Engineer: The target is acyl carrier protein from Rhodococcus: MSSNIDSPSAPSLDAVCTVIAQAVRSPGAEPTVVGADTELLLTGLLDSLTVVKIVAELERLVGGELPQSLAVARNFRTPASLHAALTRELTESTR

The starting nanobody, numbered sequentially along its chain, is: QVKLEESGGGSVQAGGSLRLSCAASGHTFEIVLMGWFRQVPGKEREGVARILTEDSGAWYADSVRDRFTISQDNAKNTVYLQMNSLKLEDTAIYYCTLLEFGIGRGFSLSQVWGQGTQVTVSS

Folding the sequences together gives this model.
């Protein structure tokens, strides 16, 4: 996918929160409330499966693979931190 | 190839204190999630405390909040668990754990466990 012509805006913070909430939901359980400042790593909401789900859906929304540089713990601390990292990386990669 | 080595466990009377240490080796220094779980034999492991190294953010289980403090020394790749006002129900095997993204391949989280250190609280 060309990042210059088809450069999508980074997903909104609300979209990131929604993606994360869907990924951490247990089958048959009530939806998990995920806000911008919800601690994802510290509380144990993220595991290897939920990260894979989150990344897959974000890649679908962006229309391409996410940069490997996003794969650091501080970027996945909260939805706000992930959103900020996505915005920075996607904007910088189009420059 | 990351290895975790716990130390500092032992026996103490109720109301006493212990300090656990967990040294990580075989991994390059960077921001990771480290923490402690505990397990009473025959029961599931339960989370006790977690820290994002170099970020000072910490999480505590409700049962230990205000009694336990997790801290770090990044120069030694070591986290500590200061356990104060210990209760009989704190008796368990305490395991150090480290969670990080795998290097070089996608967005894989990897979790490493130490071998555990016994904490016994007596009246």
């Amino acid at each position: 996918m060309s990042s210059n012509i088809d450069s999508p805006s980074a997903p909104s913070l609300d979209a990131v929160c929604t993606v994360i909430a869907q990924a951490v939901r247990s089958p048959g359980a009530e939806p998990t409330v995920v806000g911008a400042d919800t601690e994802l790593l510290l509380t144990g909401l993220l595991d290897s499966l939920t990260v894979v789900k989150i990344v897959a859906e974000l890649e679908r929304l962006v229309g391409g693979e996410l940069p490997q540089s996003l794969a650091v713990a501080r970027n996945f601390r909260t939805p706000a931190s992930l959103h900020a990292a996505l915005t920075r990386e996607l904007t910088e990669s189009t420059r | 190839q990351v290895k975790l080595e716990e130390s500092g466990g032992g026996s103490v009377q109720a109301g006493g204190s212990l300090r656990l240490s967990c040294a990580a080796s075989g991994h390059t220094f960077e921001i990771v999630l480290m923490g402690w779980f505990r397990q009473v034999p025959g029961k599931e492991r339960e989370g006790v405390a977690r820290i994002l190294t170099e970020d000072s953010g910490a999480w505590y289980a409700d049962s230990v909040r205000d009694r336990f403090t997790i801290s770090q020394d990044n120069a030694k790749n070591t986290v500590y668990l200061q356990m104060n006002s210990l209760k009989l129900e704190d008796t368990a095997i305490y395991y150090c754990t480290l969670l990080e993204f795998g290097i070089g391949r996608g967005f894989s989280l990897s979790q490493v466990w130490g071998q555990g250190t016994q904490v016994t609280v007596s009246s």

Analyst: Every structure and outcome discussed here is predicted by computation rather than measured.

Engineer: The first round changes the binder's leucine 33 to phenylalanine and leucine 109 to asparagine. How does it fare?

Analyst: It ranks worse than the start, which remains the parent. In CDR1, Leu33 rests against target Leu41 and Leu42, whereas Phe33 only grazes Leu41 and Leu46. In CDR3, Leu109 covers target Asp47, Ser48 and Val51, while the polar Asn109 just brushes Ser48. Both swaps give up nonpolar packing, so either could be responsible.

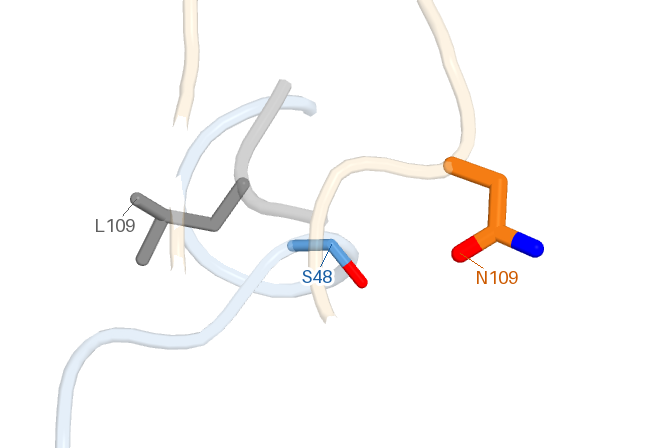
Leucine 109 to asparagine near target Ser48, with the old binder overlaid on the new pose, the old side chain gray, the new orange and the target blue. Dashes in these pictures mark polar contacts in a single prediction; the text counts only contacts that most of the models share.

Engineer: What about phenylalanine 101 to threonine with phenylalanine 107 to leucine, both in CDR3?

Analyst: That design is inferior by the score. Phe101 lies against target Val51, Ala71, Val72, Ala73 and Phe76, and Phe107 against target Val55, Leu66, Leu70, Ala71 and Phe76. The small Thr101 makes no lasting contact, and Leu107 moves into the place Phe101 vacates. One side chain seems unable to cover a hydrophobic surface that two rings shared.

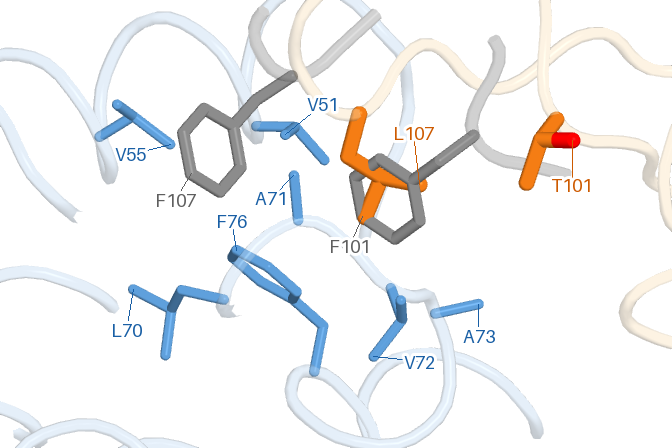
Phenylalanine 101 to threonine and phenylalanine 107 to leucine, with target Val51, Val55, Ala71 and Phe76.

Engineer: And glycine 57 to serine with glycine 106 to serine?

Analyst: This ranks better and becomes the parent. In CDR2, Gly57 hardly reaches the target, but Ser57 hydrogen-bonds to target Arg77, a natural partner for a hydroxyl. In CDR3, Ser106 loses the backbone hydrogen bond that glycine made to target Gln68. Ser57 looks the likelier contributor, though the round doesn't separate them.

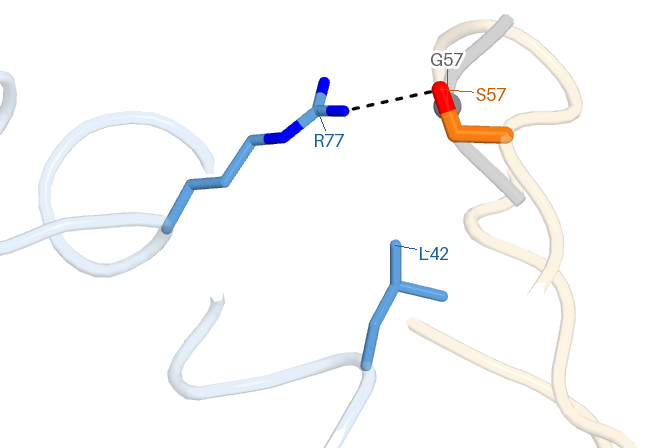
Glycine 57 to serine beside target Leu42 and Arg77.

Engineer: Next come leucine 52 to isoleucine and isoleucine 103 to leucine. What happens?

Analyst: The ranking is about level, so the parent stays. In CDR2, Ile52 meets target Leu41, Leu42 and Arg77 just as leucine does, and neither residue at CDR3 position 103 holds a steady contact. Exchanging these isomers preserves size and hydrophobicity, which may be why it is tolerated.

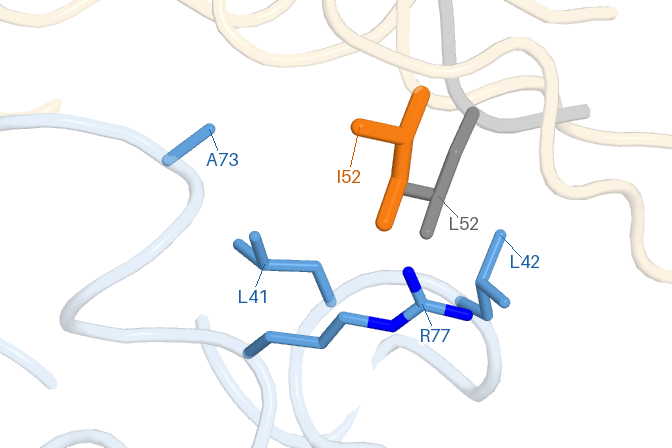
Leucine 52 to isoleucine among target Leu41, Leu42, Ala73 and Arg77.

Engineer: How do serine 57 to phenylalanine and phenylalanine 107 to methionine do?

Analyst: Together they rank worse. Phe57 leans on target Arg77 but has no hydroxyl to keep serine's hydrogen bond. Met107 reaches the same target residues as the ring it replaces. The lost bond is a plausible cost, as is methionine's greater flexibility.

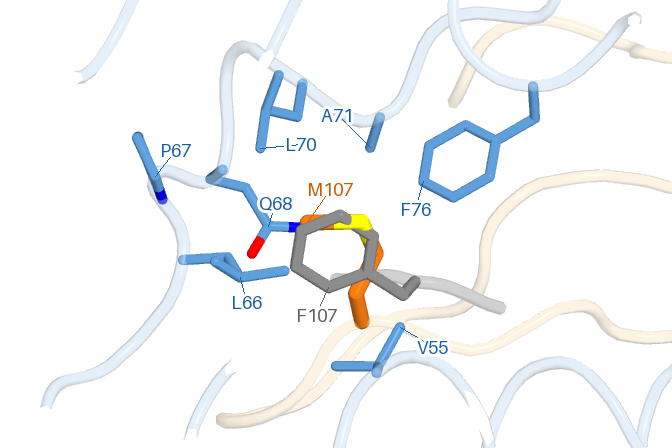
Phenylalanine 107 to methionine, with target Val55, Leu66, Leu70 and Phe76.

Engineer: What of leucine 52 to valine with leucine 109 to isoleucine?

Analyst: By the score, it is inferior to the parent. The shorter Val52 keeps target Leu42 and Arg77 but loses Leu41. Ile109 retains leucine's contacts in this parent, target Leu46, Asp47 and Val51. Reduced reach at 52 or altered branching at 109 could loosen the fit.

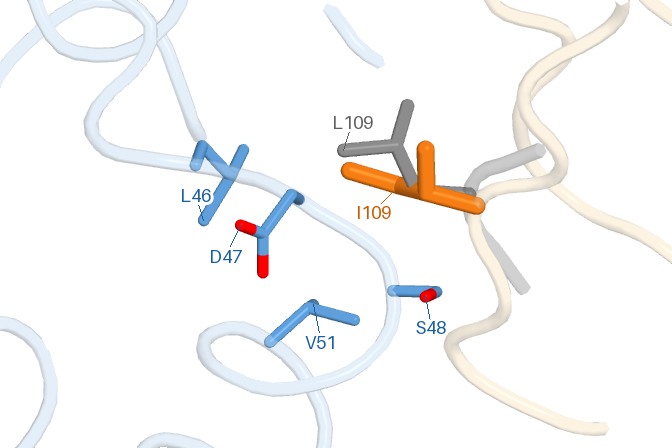
Leucine 109 to isoleucine near target Leu46, Asp47, Ser48 and Val51.

Engineer: And serine 106 to glycine with serine 110 to glutamate?

Analyst: The pair is superior by the score and carries forward. Gly106 regains its backbone hydrogen bond to target Gln68, perhaps because glycine allows backbone angles that serine disfavors. CDR3 position 110 has no stable contact before or after, so the contacts can't explain any contribution from glutamate.

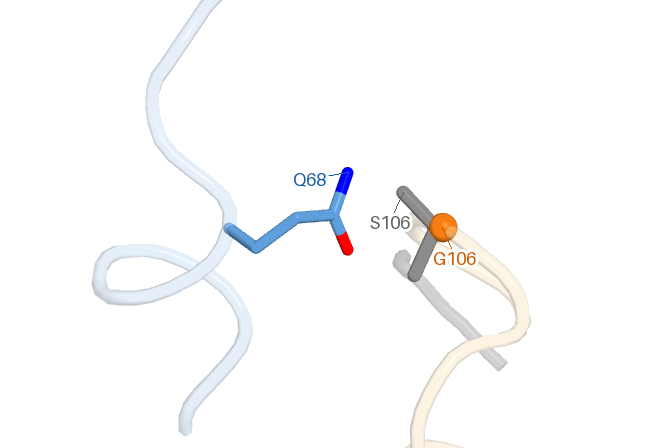
Serine 106 to glycine beside target Gln68.

Engineer: In CDR2, what follows from leucine 52 to proline and glutamate 54 to serine?

Analyst: A far worse ranking. Pro52 keeps target Leu42 but loses leucine's packing against Arg77, and the neutral Ser54 cannot replace Glu54's salt bridge to that arginine. The binder's Gly106 also loses its bond to target Gln68. A weaker predicted hold on Arg77 probably matters, and proline may distort the loop too.

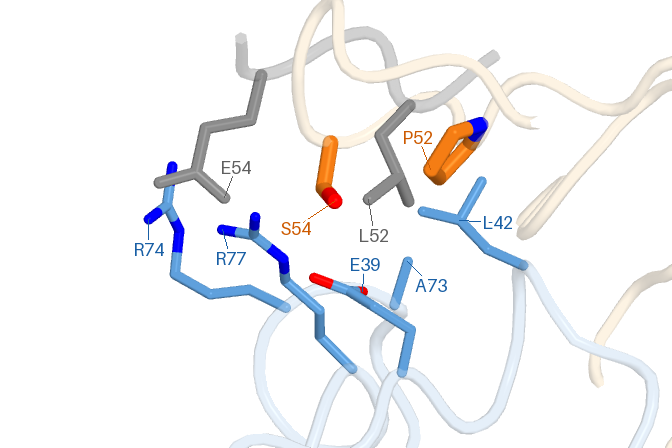
Leucine 52 to proline and glutamate 54 to serine, with target Leu42, Ala73, Arg74 and Arg77.

Engineer: How about isoleucine 51 to valine and leucine 109 to phenylalanine?

Analyst: That is far inferior by the score. In CDR2, Ile51 only skims target Leu42, and valine loses even that. Phe109 keeps target Val51, trades Asp47 for Leu46 and gains a backbone hydrogen bond to Ser48, while binder Gly106 lets go of target Gln68. The bulky ring may displace CDR3, though an effect of Val51 within the nanobody is also possible.

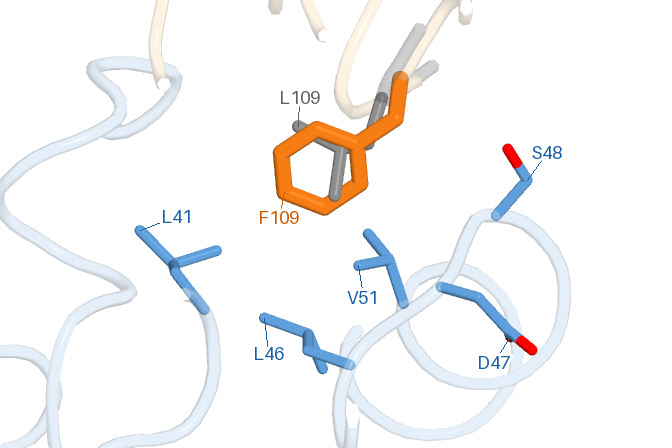
Leucine 109 to phenylalanine among target Leu46, Asp47, Ser48 and Val51.

Engineer: Then isoleucine 51 to proline with alanine 58 to glycine?

Analyst: It ranks far worse. Both original CDR2 residues merely brush target Leu42, and the variant has no reliably predicted placement, so its contacts can't be read. Proline removes a backbone hydrogen-bond donor and glycine adds flexibility, so the pair may undermine the structure supporting CDR2.

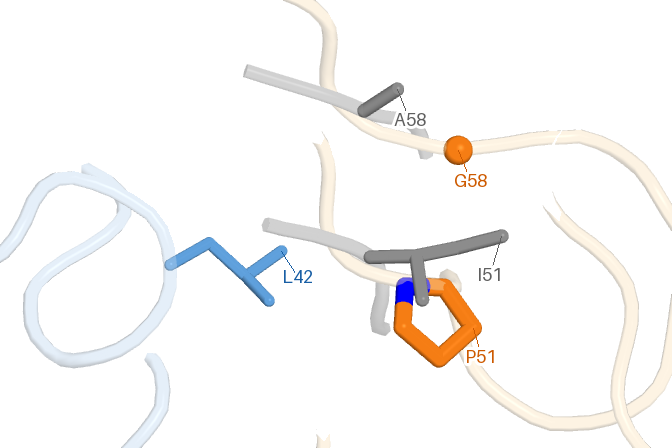
Isoleucine 51 to proline and alanine 58 to glycine, with target Leu42.

Engineer: Where do leucine 33 to threonine and phenylalanine 107 to isoleucine land?

Analyst: They rank better, giving a new parent. Thr33 keeps target Leu41 and releases Leu42. Ile107 keeps target Val55, Leu70, Ala71 and Phe76 and releases Leu66. Meanwhile binder Trp59 gains packing against target Thr43, and binder Glu54 switches its salt bridge from target Arg77 to Arg74. The smaller side chains may let the surfaces settle together, but neither swap can take sole credit.

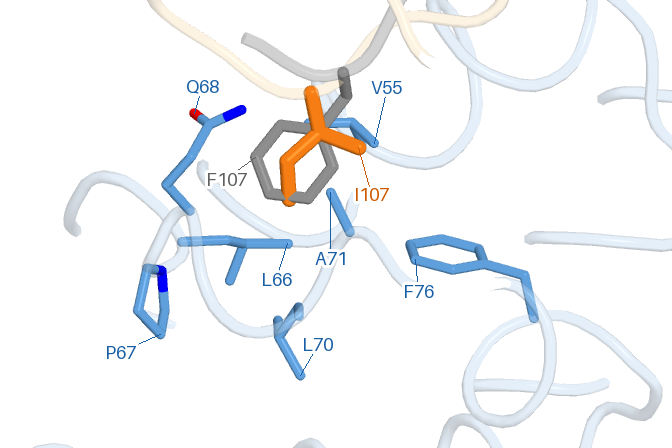
Phenylalanine 107 to isoleucine, with target Val55, Leu66, Leu70, Ala71 and Phe76.

Engineer: What about serine 108 to arginine and glutamine 111 to arginine?

Analyst: The ranking is essentially unchanged, and the parent is kept. Before and after, these CDR3 positions sit at the fringe, 108 near target Val51 and 111 near target Asp47 and Ser48. Neither arginine forms a salt bridge, even with Asp47 nearby, so their charges probably face mostly solvent.

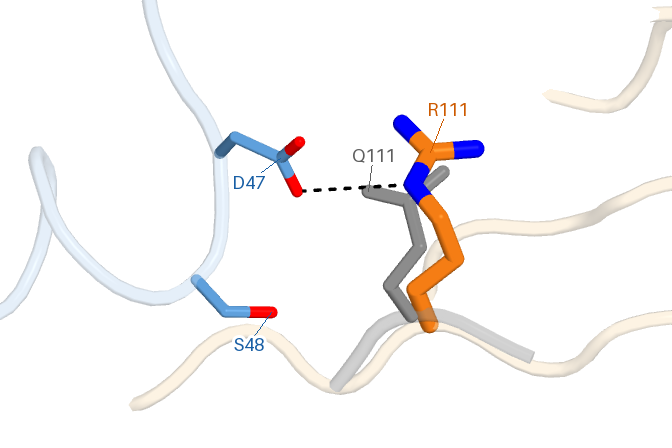
Glutamine 111 to arginine near target Asp47 and Ser48.

Engineer: And serine 57 to glycine with isoleucine 107 to phenylalanine, both returns to starting residues?

Analyst: The result is far inferior by the score. Gly57 cannot make serine's hydrogen bond to target Arg77. Phe107 recovers target Leu66, but binder Phe101 slips off target Ala73. This fits a useful role for Ser57, Ile107 or both, and shows that reaching Leu66 doesn't guarantee a gain.

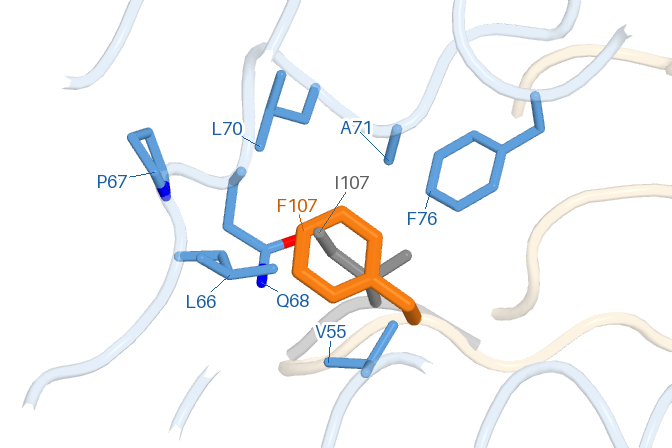
Isoleucine 107 to phenylalanine among target Val55, Leu66, Leu70 and Phe76.

Engineer: How does glycine 104 to serine with isoleucine 107 to tyrosine compare?

Analyst: It ranks far worse than the parent. Tyr107 keeps isoleucine's partners, adds target Leu66 and hydrogen-bonds to the backbone of target Pro67. In CDR3, Ser104 loses glycine's faint touch on target Gln68, and elsewhere binder Glu54 loses its bridge to target Arg74. These contacts don't readily explain so large a drop; partly burying a hydroxyl or restricting the loop might.

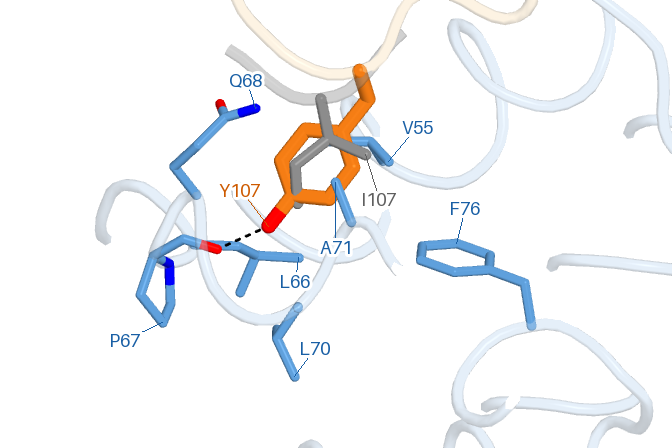
Isoleucine 107 to tyrosine, with target Val55, Leu66, Pro67 and Phe76.

Engineer: What comes of phenylalanine 101 to isoleucine and leucine 109 to aspartate?

Analyst: A design inferior by a wide margin. Phe101 spans target Ala71, Val72, Ala73 and Phe76, while Ile101 scarcely reaches Ala71. Asp109 hydrogen-bonds to the backbone of target Ser48, but loses Leu46 and puts a negative charge beside target Asp47. Lost hydrophobic packing and charge repulsion are both likely costs.

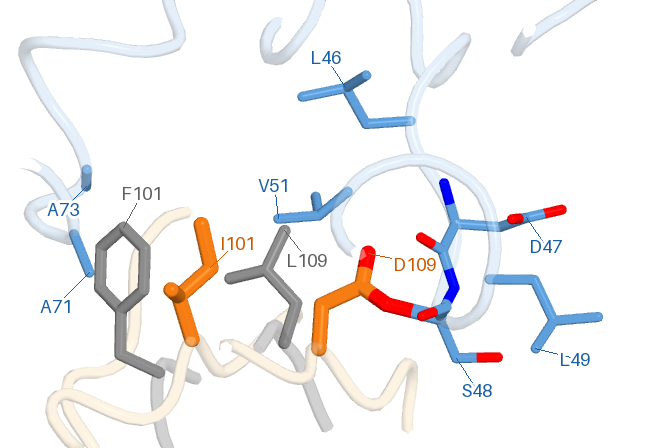
Leucine 109 to aspartate and phenylalanine 101 to isoleucine, with target Asp47, Ser48, Val51, Ala71 and Ala73.

Engineer: And threonine 33 to glutamate with isoleucine 107 to valine?

Analyst: This round ranks worse. Glu33 makes only glancing contact with target Leu41 and Leu42, nonpolar neighbors that offer a carboxylate little. Val107, a carbon shorter than isoleucine, no longer reaches target Leu70. Binder Arg50 and Trp59 also lose target Thr43, suggesting the disturbance spreads beyond the swaps.

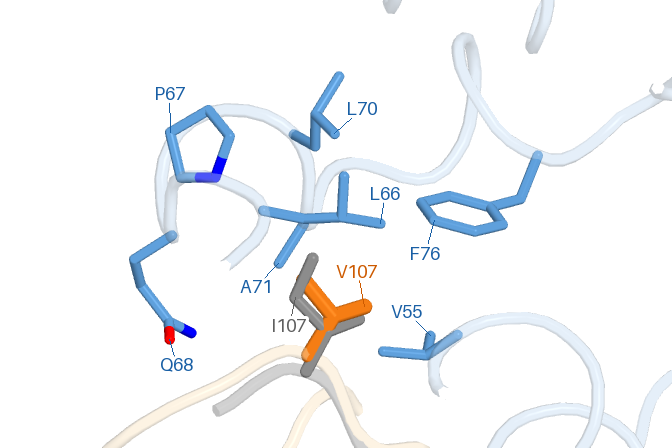
Isoleucine 107 to valine near target Val55, Leu70, Ala71 and Phe76.

Engineer: What happens with arginine 50 to leucine and phenylalanine 101 to isoleucine?

Analyst: The design ranks far worse. In CDR2, Arg50 donates hydrogen bonds to the backbone of target Leu42 and Thr43, whereas Leu50 can only rest against Leu41 and Leu42. The binder shifts, and its Val32 and Thr33 leave target Leu41. Ile101 keeps phenylalanine's partners this time, which points toward the loss of Arg50 as an anchor without isolating it.

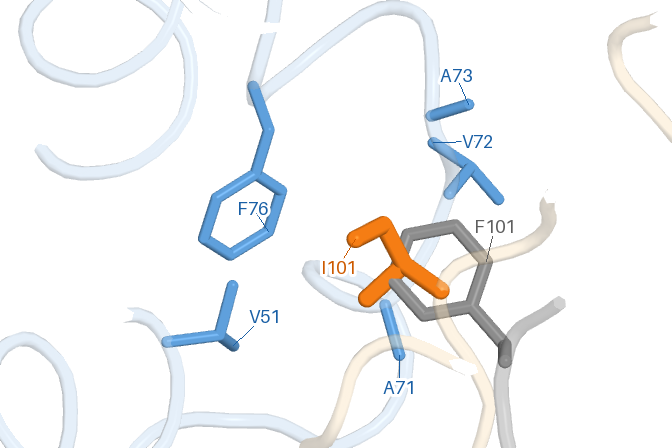
Phenylalanine 101 to isoleucine, with target Val51, Ala71, Val72, Ala73 and Phe76.

Engineer: How about threonine 33 to isoleucine with leucine 109 to valine?

Analyst: It comes out inferior by the score. Ile33 keeps target Leu41 and adds Leu42, while Val109 keeps target Asp47 and Val51 but exchanges Leu46 for Ser48. Valine may be too short for this patch, or the added bulk at 33 may fit less well.

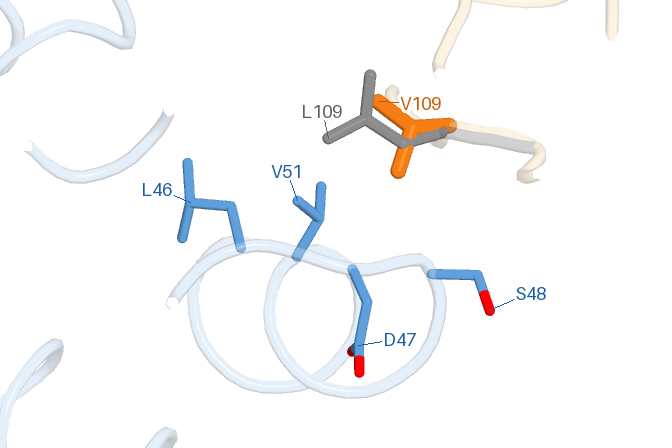
Leucine 109 to valine beside target Leu46, Asp47, Ser48 and Val51.

Engineer: And threonine 33 to aspartate with glycine 104 to arginine?

Analyst: Those swaps rank worse. Asp33 retains only a trace of threonine's contact with target Leu41, and Arg104, like glycine, just grazes target Gln68. Binder Arg50 gains a hydrogen bond to the backbone of target Leu41, but a charge beside that leucine, or the loss of a flexible glycine, may outweigh it.

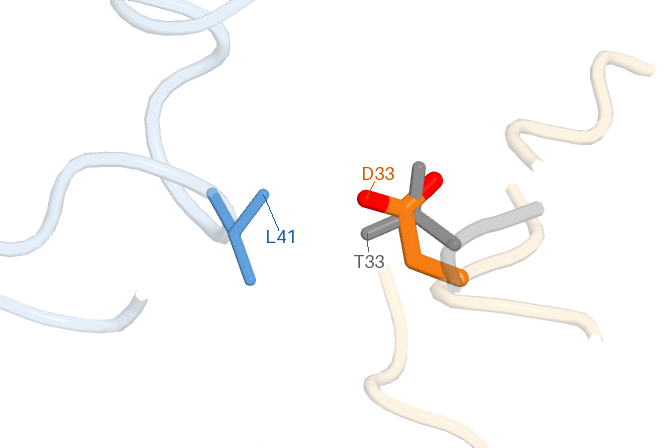
Threonine 33 to aspartate next to target Leu41.

Engineer: Which design is best overall?

Analyst: The parent from round eleven, which ranks far better than the start and has a confidently predicted interface. It carries leucine 33 to threonine, glycine 57 to serine, phenylalanine 107 to isoleucine and serine 110 to glutamate, with position 106 back at glycine.

Its sequence is: QVKLEESGGGSVQAGGSLRLSCAASGHTFEIVTMGWFRQVPGKEREGVARILTEDSSAWYADSVRDRFTISQDNAKNTVYLQMNSLKLEDTAIYYCTLLEFGIGRGISLEQVWGQGTQVTVSS

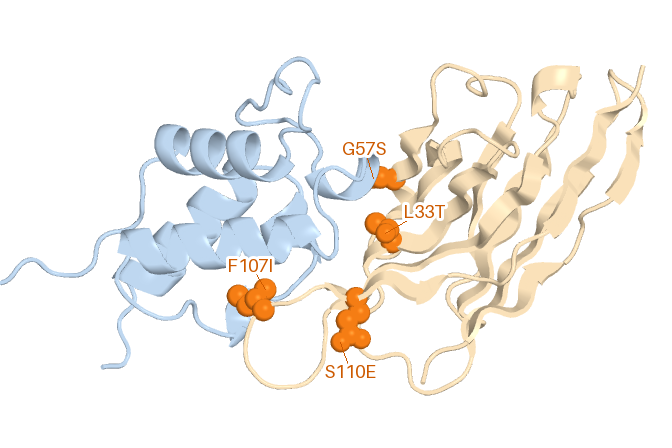
The whole final complex, with the target pale blue, the binder pale orange and side chains that differ from the start as orange spheres.

Engineer: So what does this target want from a binder?

Analyst: The swaps came in pairs, so preferences at single positions are inferences. In CDR3, the predictions favor hydrophobic side chains of particular shapes: an aromatic Phe101 over target Ala71 through Ala73 and Phe76, a branched Ile107 against target Val55, Leu70, Ala71 and Phe76, and Leu109 on target Leu46, Asp47 and Val51. Gly106 supplies a backbone hydrogen bond to target Gln68.

In CDR2 they favor polar anchors: Arg50 bonding to the target backbone at Leu42 and Thr43, and the acidic Glu54 and Asp55 with the small, polar Ser57 facing target Arg74 and Arg77. Around these, binder Leu52 and Trp59, with Val32 and a compact, neutral Thr33 from CDR1, cover the target's stretch from Leu41 to Thr43.

The predictions disfavor designs with acidic or bulky residues at binder position 33, proline at 51 or 52, smaller side chains at 101, or the loss of hydrogen bonding at 50 or 57. Every design replacing Leu109 also ranks worse, whether the substitute is polar, charged, aromatic or differently branched. Arginines at the fringe positions 108 and 111 bring no evident gain.